The target was an iron-sulfur cluster biosynthesis family protein from an unclassified Ligilactobacillus.

Target sequence: MKLTVTAAAEEKLAKYNTPGTLFVLDFEDGVGLSKQGSGTCSFDKEFTLVIADHQTDLSDYQKQLDATYGTWYYKGYSAAFMDSDMTLTVNPRYSNLELKGNRSGLLSADLRIKDVRGKQLTPAHIEE

Starting minibinder sequence: MSVVKEVIKILKDRKGSDEAYDEAIKILDENKNKLSDDIYKKFKNLLKELKKAGFKHGYKIVERFRKKYFN

Predicted complex (target, then binder):
């Protein structure tokens, strides 16, 4: 799966992209880094961009995107909600990040950033 | 009853056991001709990845798949 990061989106991400930075495209399902320690699933959200590093527990994020900028991981089952070719871009009016797919169109209208670098987080899991 | 709703029921009733995912995949394969090739491939890969992850509540993820592709 390919991710094209536009020049405008690179500009927004540049402050995060230091040596050792890892990007995570986190599908919002109550599992993972975007919702720490919660047994509650958030099915109203689509994706969050998580800023991680090599100290972050990425055990849930074992698939890698073929990205034009940065190193990107995702949860394998979340591929069903993505396209083979995606673009991370900036809305020219509101300056928010958007995620678009070549077949689905708009995958996320406002892709939010959560920086977890230097935090000792335990990723959330769906309650059994 | 659609294929996707049958899969949701199996995964929910059996709390996402390995056997439940295997049965869900079997039902999907038996009904392949009712789906586009693209949707079938996406759905089968989803079930395999959910089984690999050991998701007890994987029916919730399949419900989101239903909303995206069958609504």

All structures and changes in binding described here came from prediction, not measurement.

In round 1, E49L/L50V/F65L/K68Y scored far below the starting design. In the binder's third helix, Glu49 had rested against target Gly76 and Tyr77, and Leu50 against Tyr77. In its fourth helix, Phe65 had covered target Ala80 and Phe81, and Lys68 had lain along Phe81. The variant could not be placed reliably on the target. Reshaping so much of the binding face may have spoiled the fit, but no single edit could be blamed.

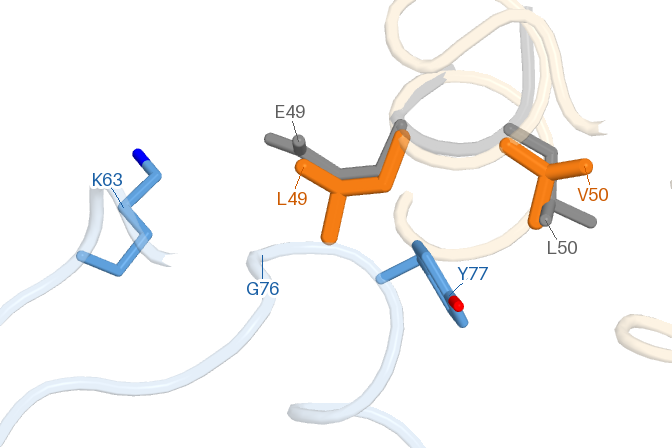
E49L/L50V overlaid on the earlier pose, with old side chains in gray, new ones in orange, and target Lys63, Gly76 and Tyr77 in blue. These views use one predicted model apiece and draw its polar contacts as dashes; the text counts only contacts that most of the models share.

Round 2 tried E49I/K68P, which was predicted to weaken binding greatly. The edits replaced the binder side chains that met target Gly76, Tyr77 and Phe81, and no dependable binding mode emerged. Proline lacks the backbone hydrogen that helps hold a helix together, and isoleucine branches close to the backbone, so either could have disturbed these helical contacts.

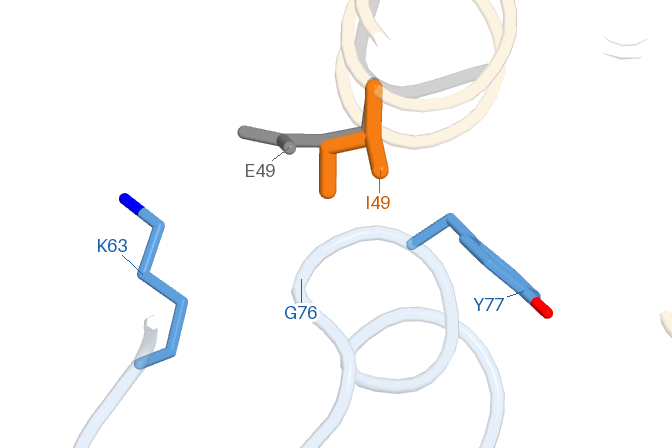
E49I superimposed on the earlier pose, near target Lys63, Gly76 and Tyr77.

In round 3, E49Y alone gave a large predicted loss. With binder Glu49 no longer lying against target Gly76 and Tyr77, the arrangement of the complex became uncertain. Changing this position was therefore enough to do harm, perhaps because the ring was too bulky or because the negative charge mattered.

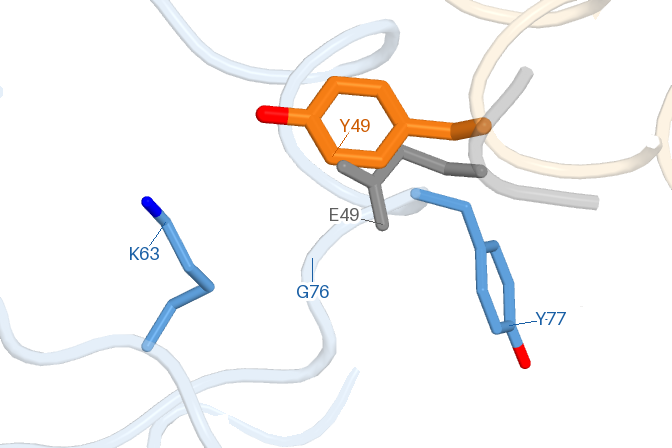
E49Y beside target Lys63, Gly76 and Tyr77.

Round 4 combined E49S/L50H/K56R/F65Y and was computed to be highly unfavorable. Binder Lys56, in a loop, had made no lasting contact, but the other edited residues had met the target's helical patch of Gly76, Tyr77, Ala80 and Phe81. Shortening one side chain and adding polar groups to two others may have suited this largely nonpolar surface poorly, though there was no trustworthy structure in which to check.

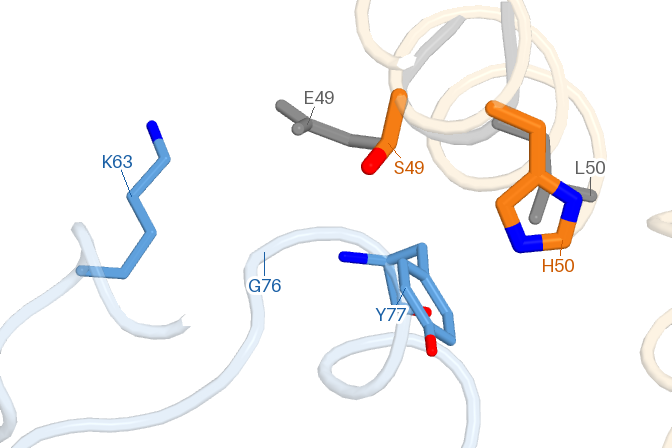
E49S/L50H laid over the earlier pose, with target Lys63, Gly76 and Tyr77.

L46V, in round 5, was predicted to destabilize the complex. From the binder's third helix, Leu46 had reached both Tyr77 and Ala80 of the target, whereas valine reached only Ala80. Valine is also hydrophobic but is a carbon shorter, which suggested that reach mattered here. The starting design remained the parent sequence.

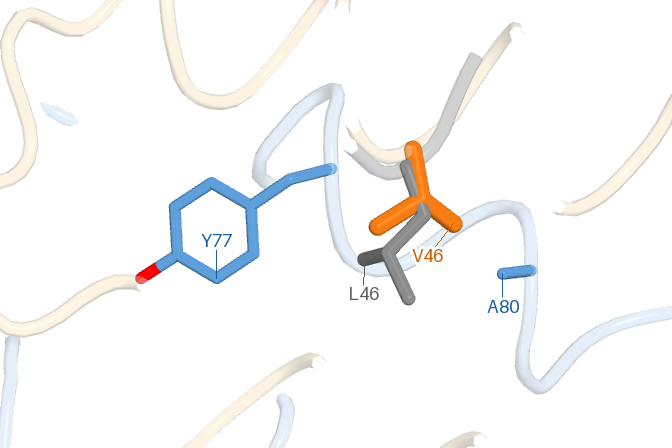
L46V with target Tyr77 and Ala80.

Round 6 introduced H57Q/K60R, which scored above the parent sequence. Binder His57, in the loop before the fourth helix, had lain against target Ile126, Glu127 and Glu128. Glutamine stayed against Ile126 and Glu128 and formed a hydrogen bond to the backbone of Glu127, an interaction that suits its flexible amide. Binder Arg60 grazed target Ile126, where lysine had made no regular contact. Either edit might have supplied the gain, and both were carried forward.

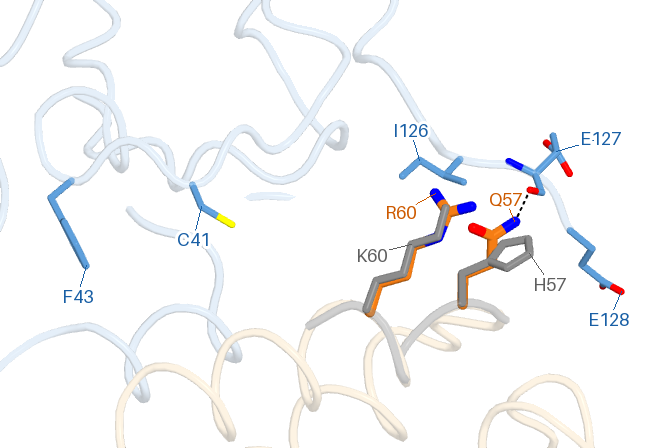
H57Q/K60R among target Cys41, Phe43, Ile126, Glu127 and Glu128.

In round 7, E49Y/R64L was predicted to destabilize the complex severely. In the updated parent sequence, binder Glu49 formed a salt bridge with target Lys63. Binder Arg64, in the fourth helix, leaned on target Phe27 and Phe81, hydrogen-bonded to the Glu28 backbone and paired with Glu46. Leucine cannot make those polar interactions, and the variant had no convincing placement. Since E49Y had already been damaging alone, the cost of R64L remained unknown.

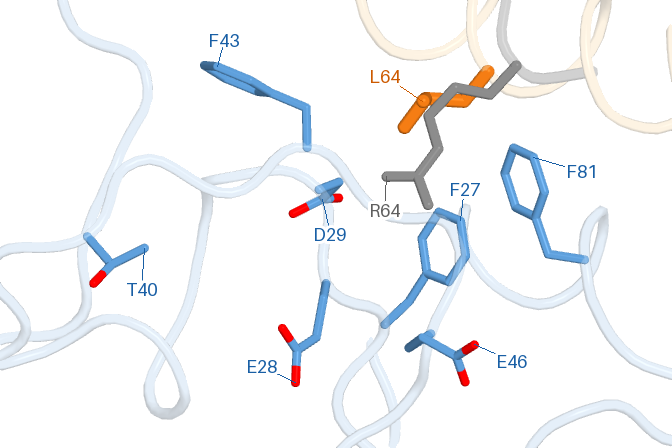
R64L surrounded by target Phe27, Glu28, Asp29, Thr40, Phe43, Glu46 and Phe81.

Round 8 tested K67R, and the result was a predicted loss. Neither lysine nor arginine at this position in the fourth helix touched the target consistently. A salt bridge between binder Asp38 and target Arg103 disappeared elsewhere, but the local contacts did not explain the outcome. The parent sequence stayed as it was.

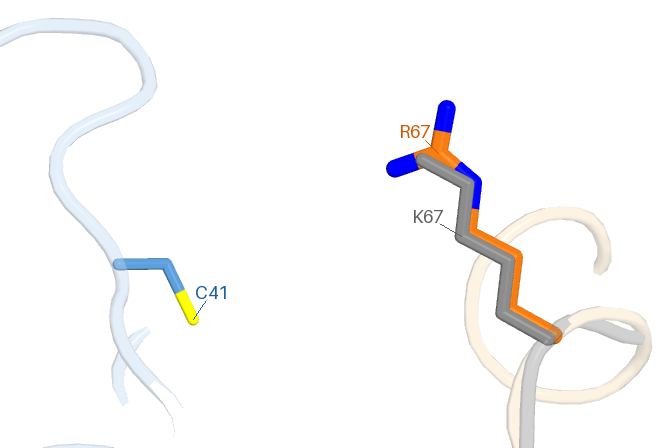
K67R shown with target Cys41.

K42L/L46I, in round 9, scored far below the parent sequence. In the third helix, binder Lys42 had only brushed target Met82 and Asp83, while binder Leu46 had sat against target Tyr77 and Ala80. The variant's position on the target was unresolved. Removing a positive charge near Asp83 or changing the leucine's branching could have contributed.

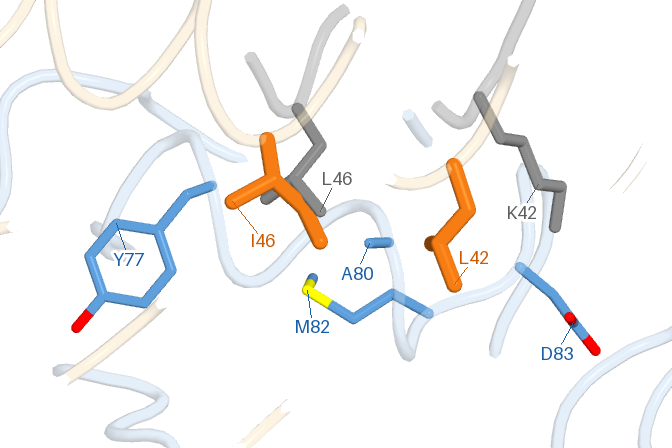
K42L/L46I near target Tyr77, Ala80, Met82 and Asp83.

In round 10, K42R was predicted to strengthen binding. Where lysine had made only glancing contact, binder Arg42 hydrogen-bonded to the backbones of target Ala80 and Met82 and formed a salt bridge with Asp83. Its longer reach and broad hydrogen-bonding tip apparently outweighed the nearby positive charge of target Arg103. Elsewhere, binder Asp38 settled against that arginine, and binder Arg64 lost its salt bridge to target Glu46. K42R joined the parent sequence.

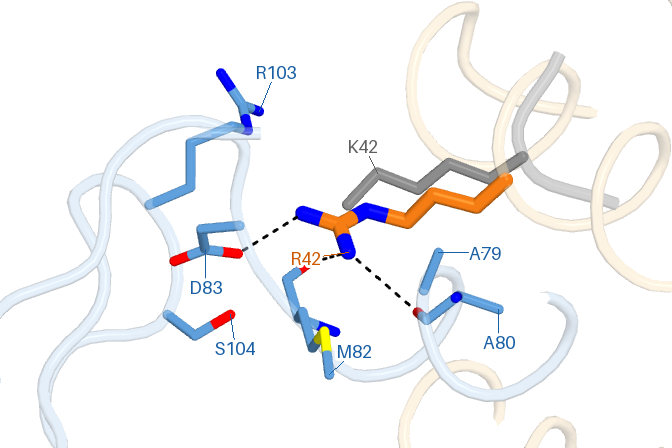
K42R with target Ala79, Ala80, Met82, Asp83, Arg103 and Ser104.

Round 11 made the single edit E49K, which was computed to be strongly unfavorable. Binder Glu49 had paired with target Lys63 while resting on Gly76 and Tyr77. Reversing its charge would be expected to turn that attraction into repulsion, although the modelled complex was too uncertain to show this. The edit was dropped.

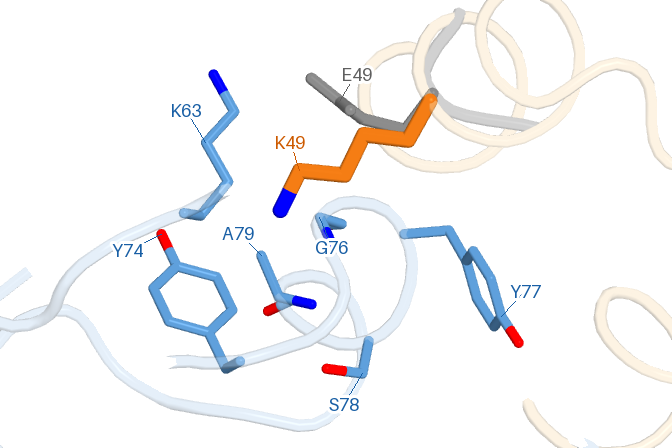
E49K overlaid on the earlier pose, with target Lys63, Tyr74, Gly76, Tyr77, Ser78 and Ala79.

Round 12 combined M1S/K5L/F55H/K67R and yielded a predicted gain. Of these binder positions, only loop residue 55 had persistent contacts. Phenylalanine had touched target Val31, Tyr77 and Ile126. Histidine kept Val31 and Tyr77 and added a hydrogen bond to Asp29, as its nitrogen-bearing ring allows. Binder Ala53 and Ile61 gained contact with target Tyr77 and Phe27, respectively, while binder Arg42 lost its bond to target Ala80, and binder Asp38 and Arg60 stopped packing against target Arg103 and Ile126.

The histidine's hydrogen bond was a plausible source of the gain, but F55H was not tested alone. All four edits were kept, including K67R, which had been unfavorable by itself.

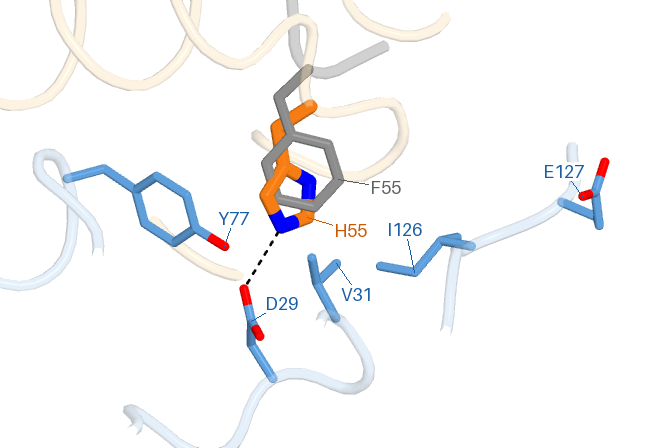
F55H among target Asp29, Val31, Tyr77, Ile126 and Glu127.

In round 13, E49Q/Q57D/F65L/Y69F was predicted to weaken binding sharply. Binder Gln49 still met target Gly76 and Tyr77 but lacked the salt bridge to Lys63. Binder Asp57 brought a negative charge near target Glu128, and binder Phe69, without tyrosine's hydroxyl, lost the hydrogen bond to the target's Ala80 backbone. Binder Leu65 kept the same neighbors as phenylalanine. The bond from binder Arg42 to target Met82 also vanished, as did the packing of binder Lys68 against target Phe81. These costs may have added up, but their shares could not be separated.

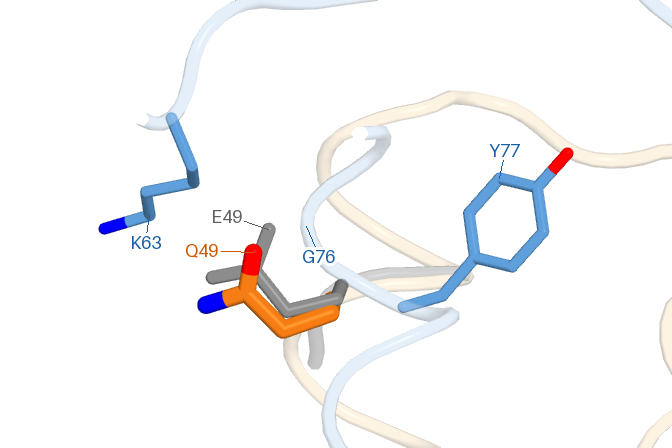
E49Q next to target Lys63, Gly76 and Tyr77.

R64P, in round 14, brought a large predicted loss. Proline touched target Lys45 and Phe81 but gave up arginine's interactions with Phe27, Glu28 and Glu46, the last of which had returned in the parent sequence. It may also have distorted the fourth helix, since nearby contacts shifted: binder His55 left target Asp29 and Val31, and binder Ile61 traded target Phe27 for Tyr77. A regained hydrogen bond from binder Gln57 to the target's Glu127 backbone did not compensate.

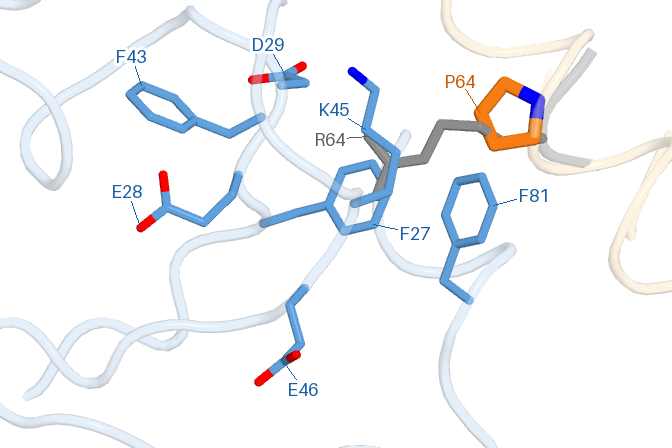
R64P with target Phe27, Glu28, Asp29, Phe43, Lys45, Glu46 and Phe81.

Round 15 tried N45Y/E49L, which scored far below the parent sequence. In the third helix, binder Tyr45 made fuller contact with target Ala79 than asparagine had, and binder Arg42 recovered its bond to the target's Ala80 backbone. Binder Leu49 still covered target Gly76 and Tyr77 but could not pair with Lys63. N45Y may have shared the blame, yet the result fit the pattern that every variant lacking the acid at position 49 fared poorly.

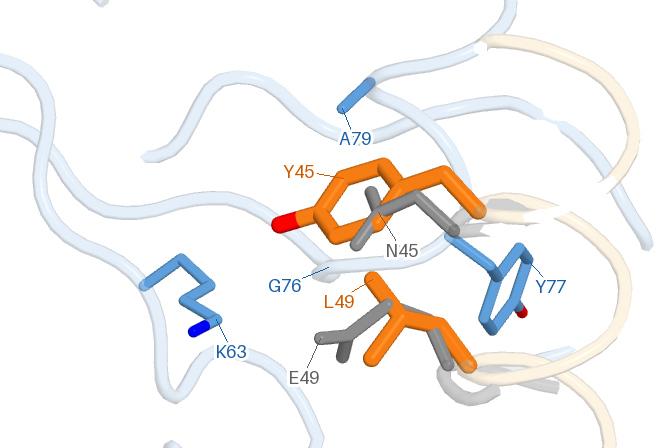
N45Y/E49L near target Lys63, Gly76, Tyr77 and Ala79.

In round 16, F65W/K68R scored about level with the parent sequence. Binder Trp65 covered target Ala80 and Phe81 as phenylalanine had. Binder Arg68 stayed against target Phe81 and exchanged lysine's hydrogen bond to Ser104 for a salt bridge with Glu46. Meanwhile, binder Arg42 lost its bond to target Met82, and binder Ile61 parted from target Phe27. Gains and losses may have canceled, and the edits were not kept.

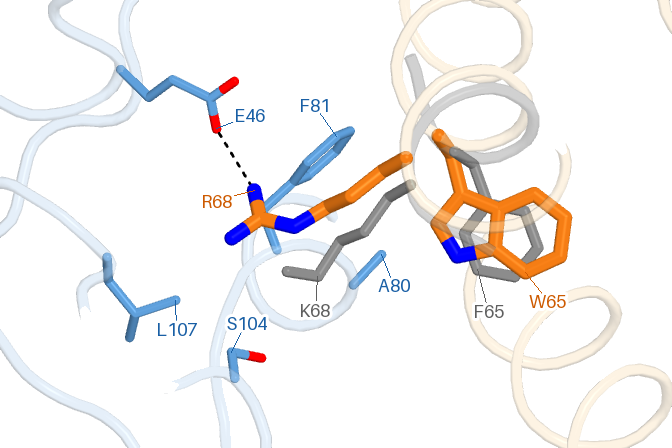
F65W/K68R with target Glu46, Ala80, Phe81, Ser104 and Leu107.

The best design overall came from round 12. It carried M1S/K5L/K42R/F55H/H57Q/K60R/K67R, had a confidently modelled interface, and was predicted to bind far more favorably than the starting design.

Final sequence: SSVVLEVIKILKDRKGSDEAYDEAIKILDENKNKLSDDIYKRFKNLLKELKKAGHKQGYRIVERFRRKYFN

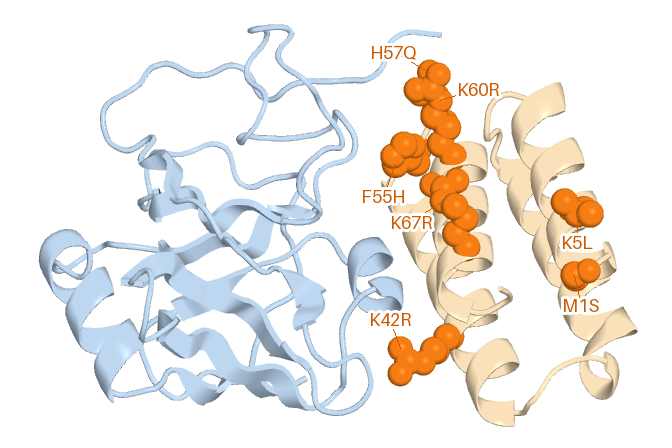
The whole final complex, with the target in pale blue, the binder in pale orange, and side chains that differ from the start as orange spheres.

Taken together, the predictions favored a binder that covered the target's Tyr77, Ala80 and Phe81 with nonpolar side chains and surrounded them with matched polar contacts. Binder Leu46, Leu50, Ala53, Ile61 and Phe65 supplied the cover, with leucine preferred over the shorter valine at position 46. The clearest preference was for glutamate at binder position 49, facing target Lys63. Arginine was favored at position 42, where it reached the target's Met82 backbone, and at position 64, where it combined packing against aromatic rings with polar bonds.

Less directly, the predictions supported a hydrogen-bonding ring at binder position 55 near target Asp29, a neutral amide at 57, and tyrosine at 69 for the target's Ala80 backbone. Positions 65 and 68 accepted an aromatic and a long basic side chain, either phenylalanine with lysine or tryptophan with arginine. The changes to avoid were replacing binder Glu49, even where its packing survived, and putting proline in the fourth helix, and possibly also placing an acid beside target Glu128.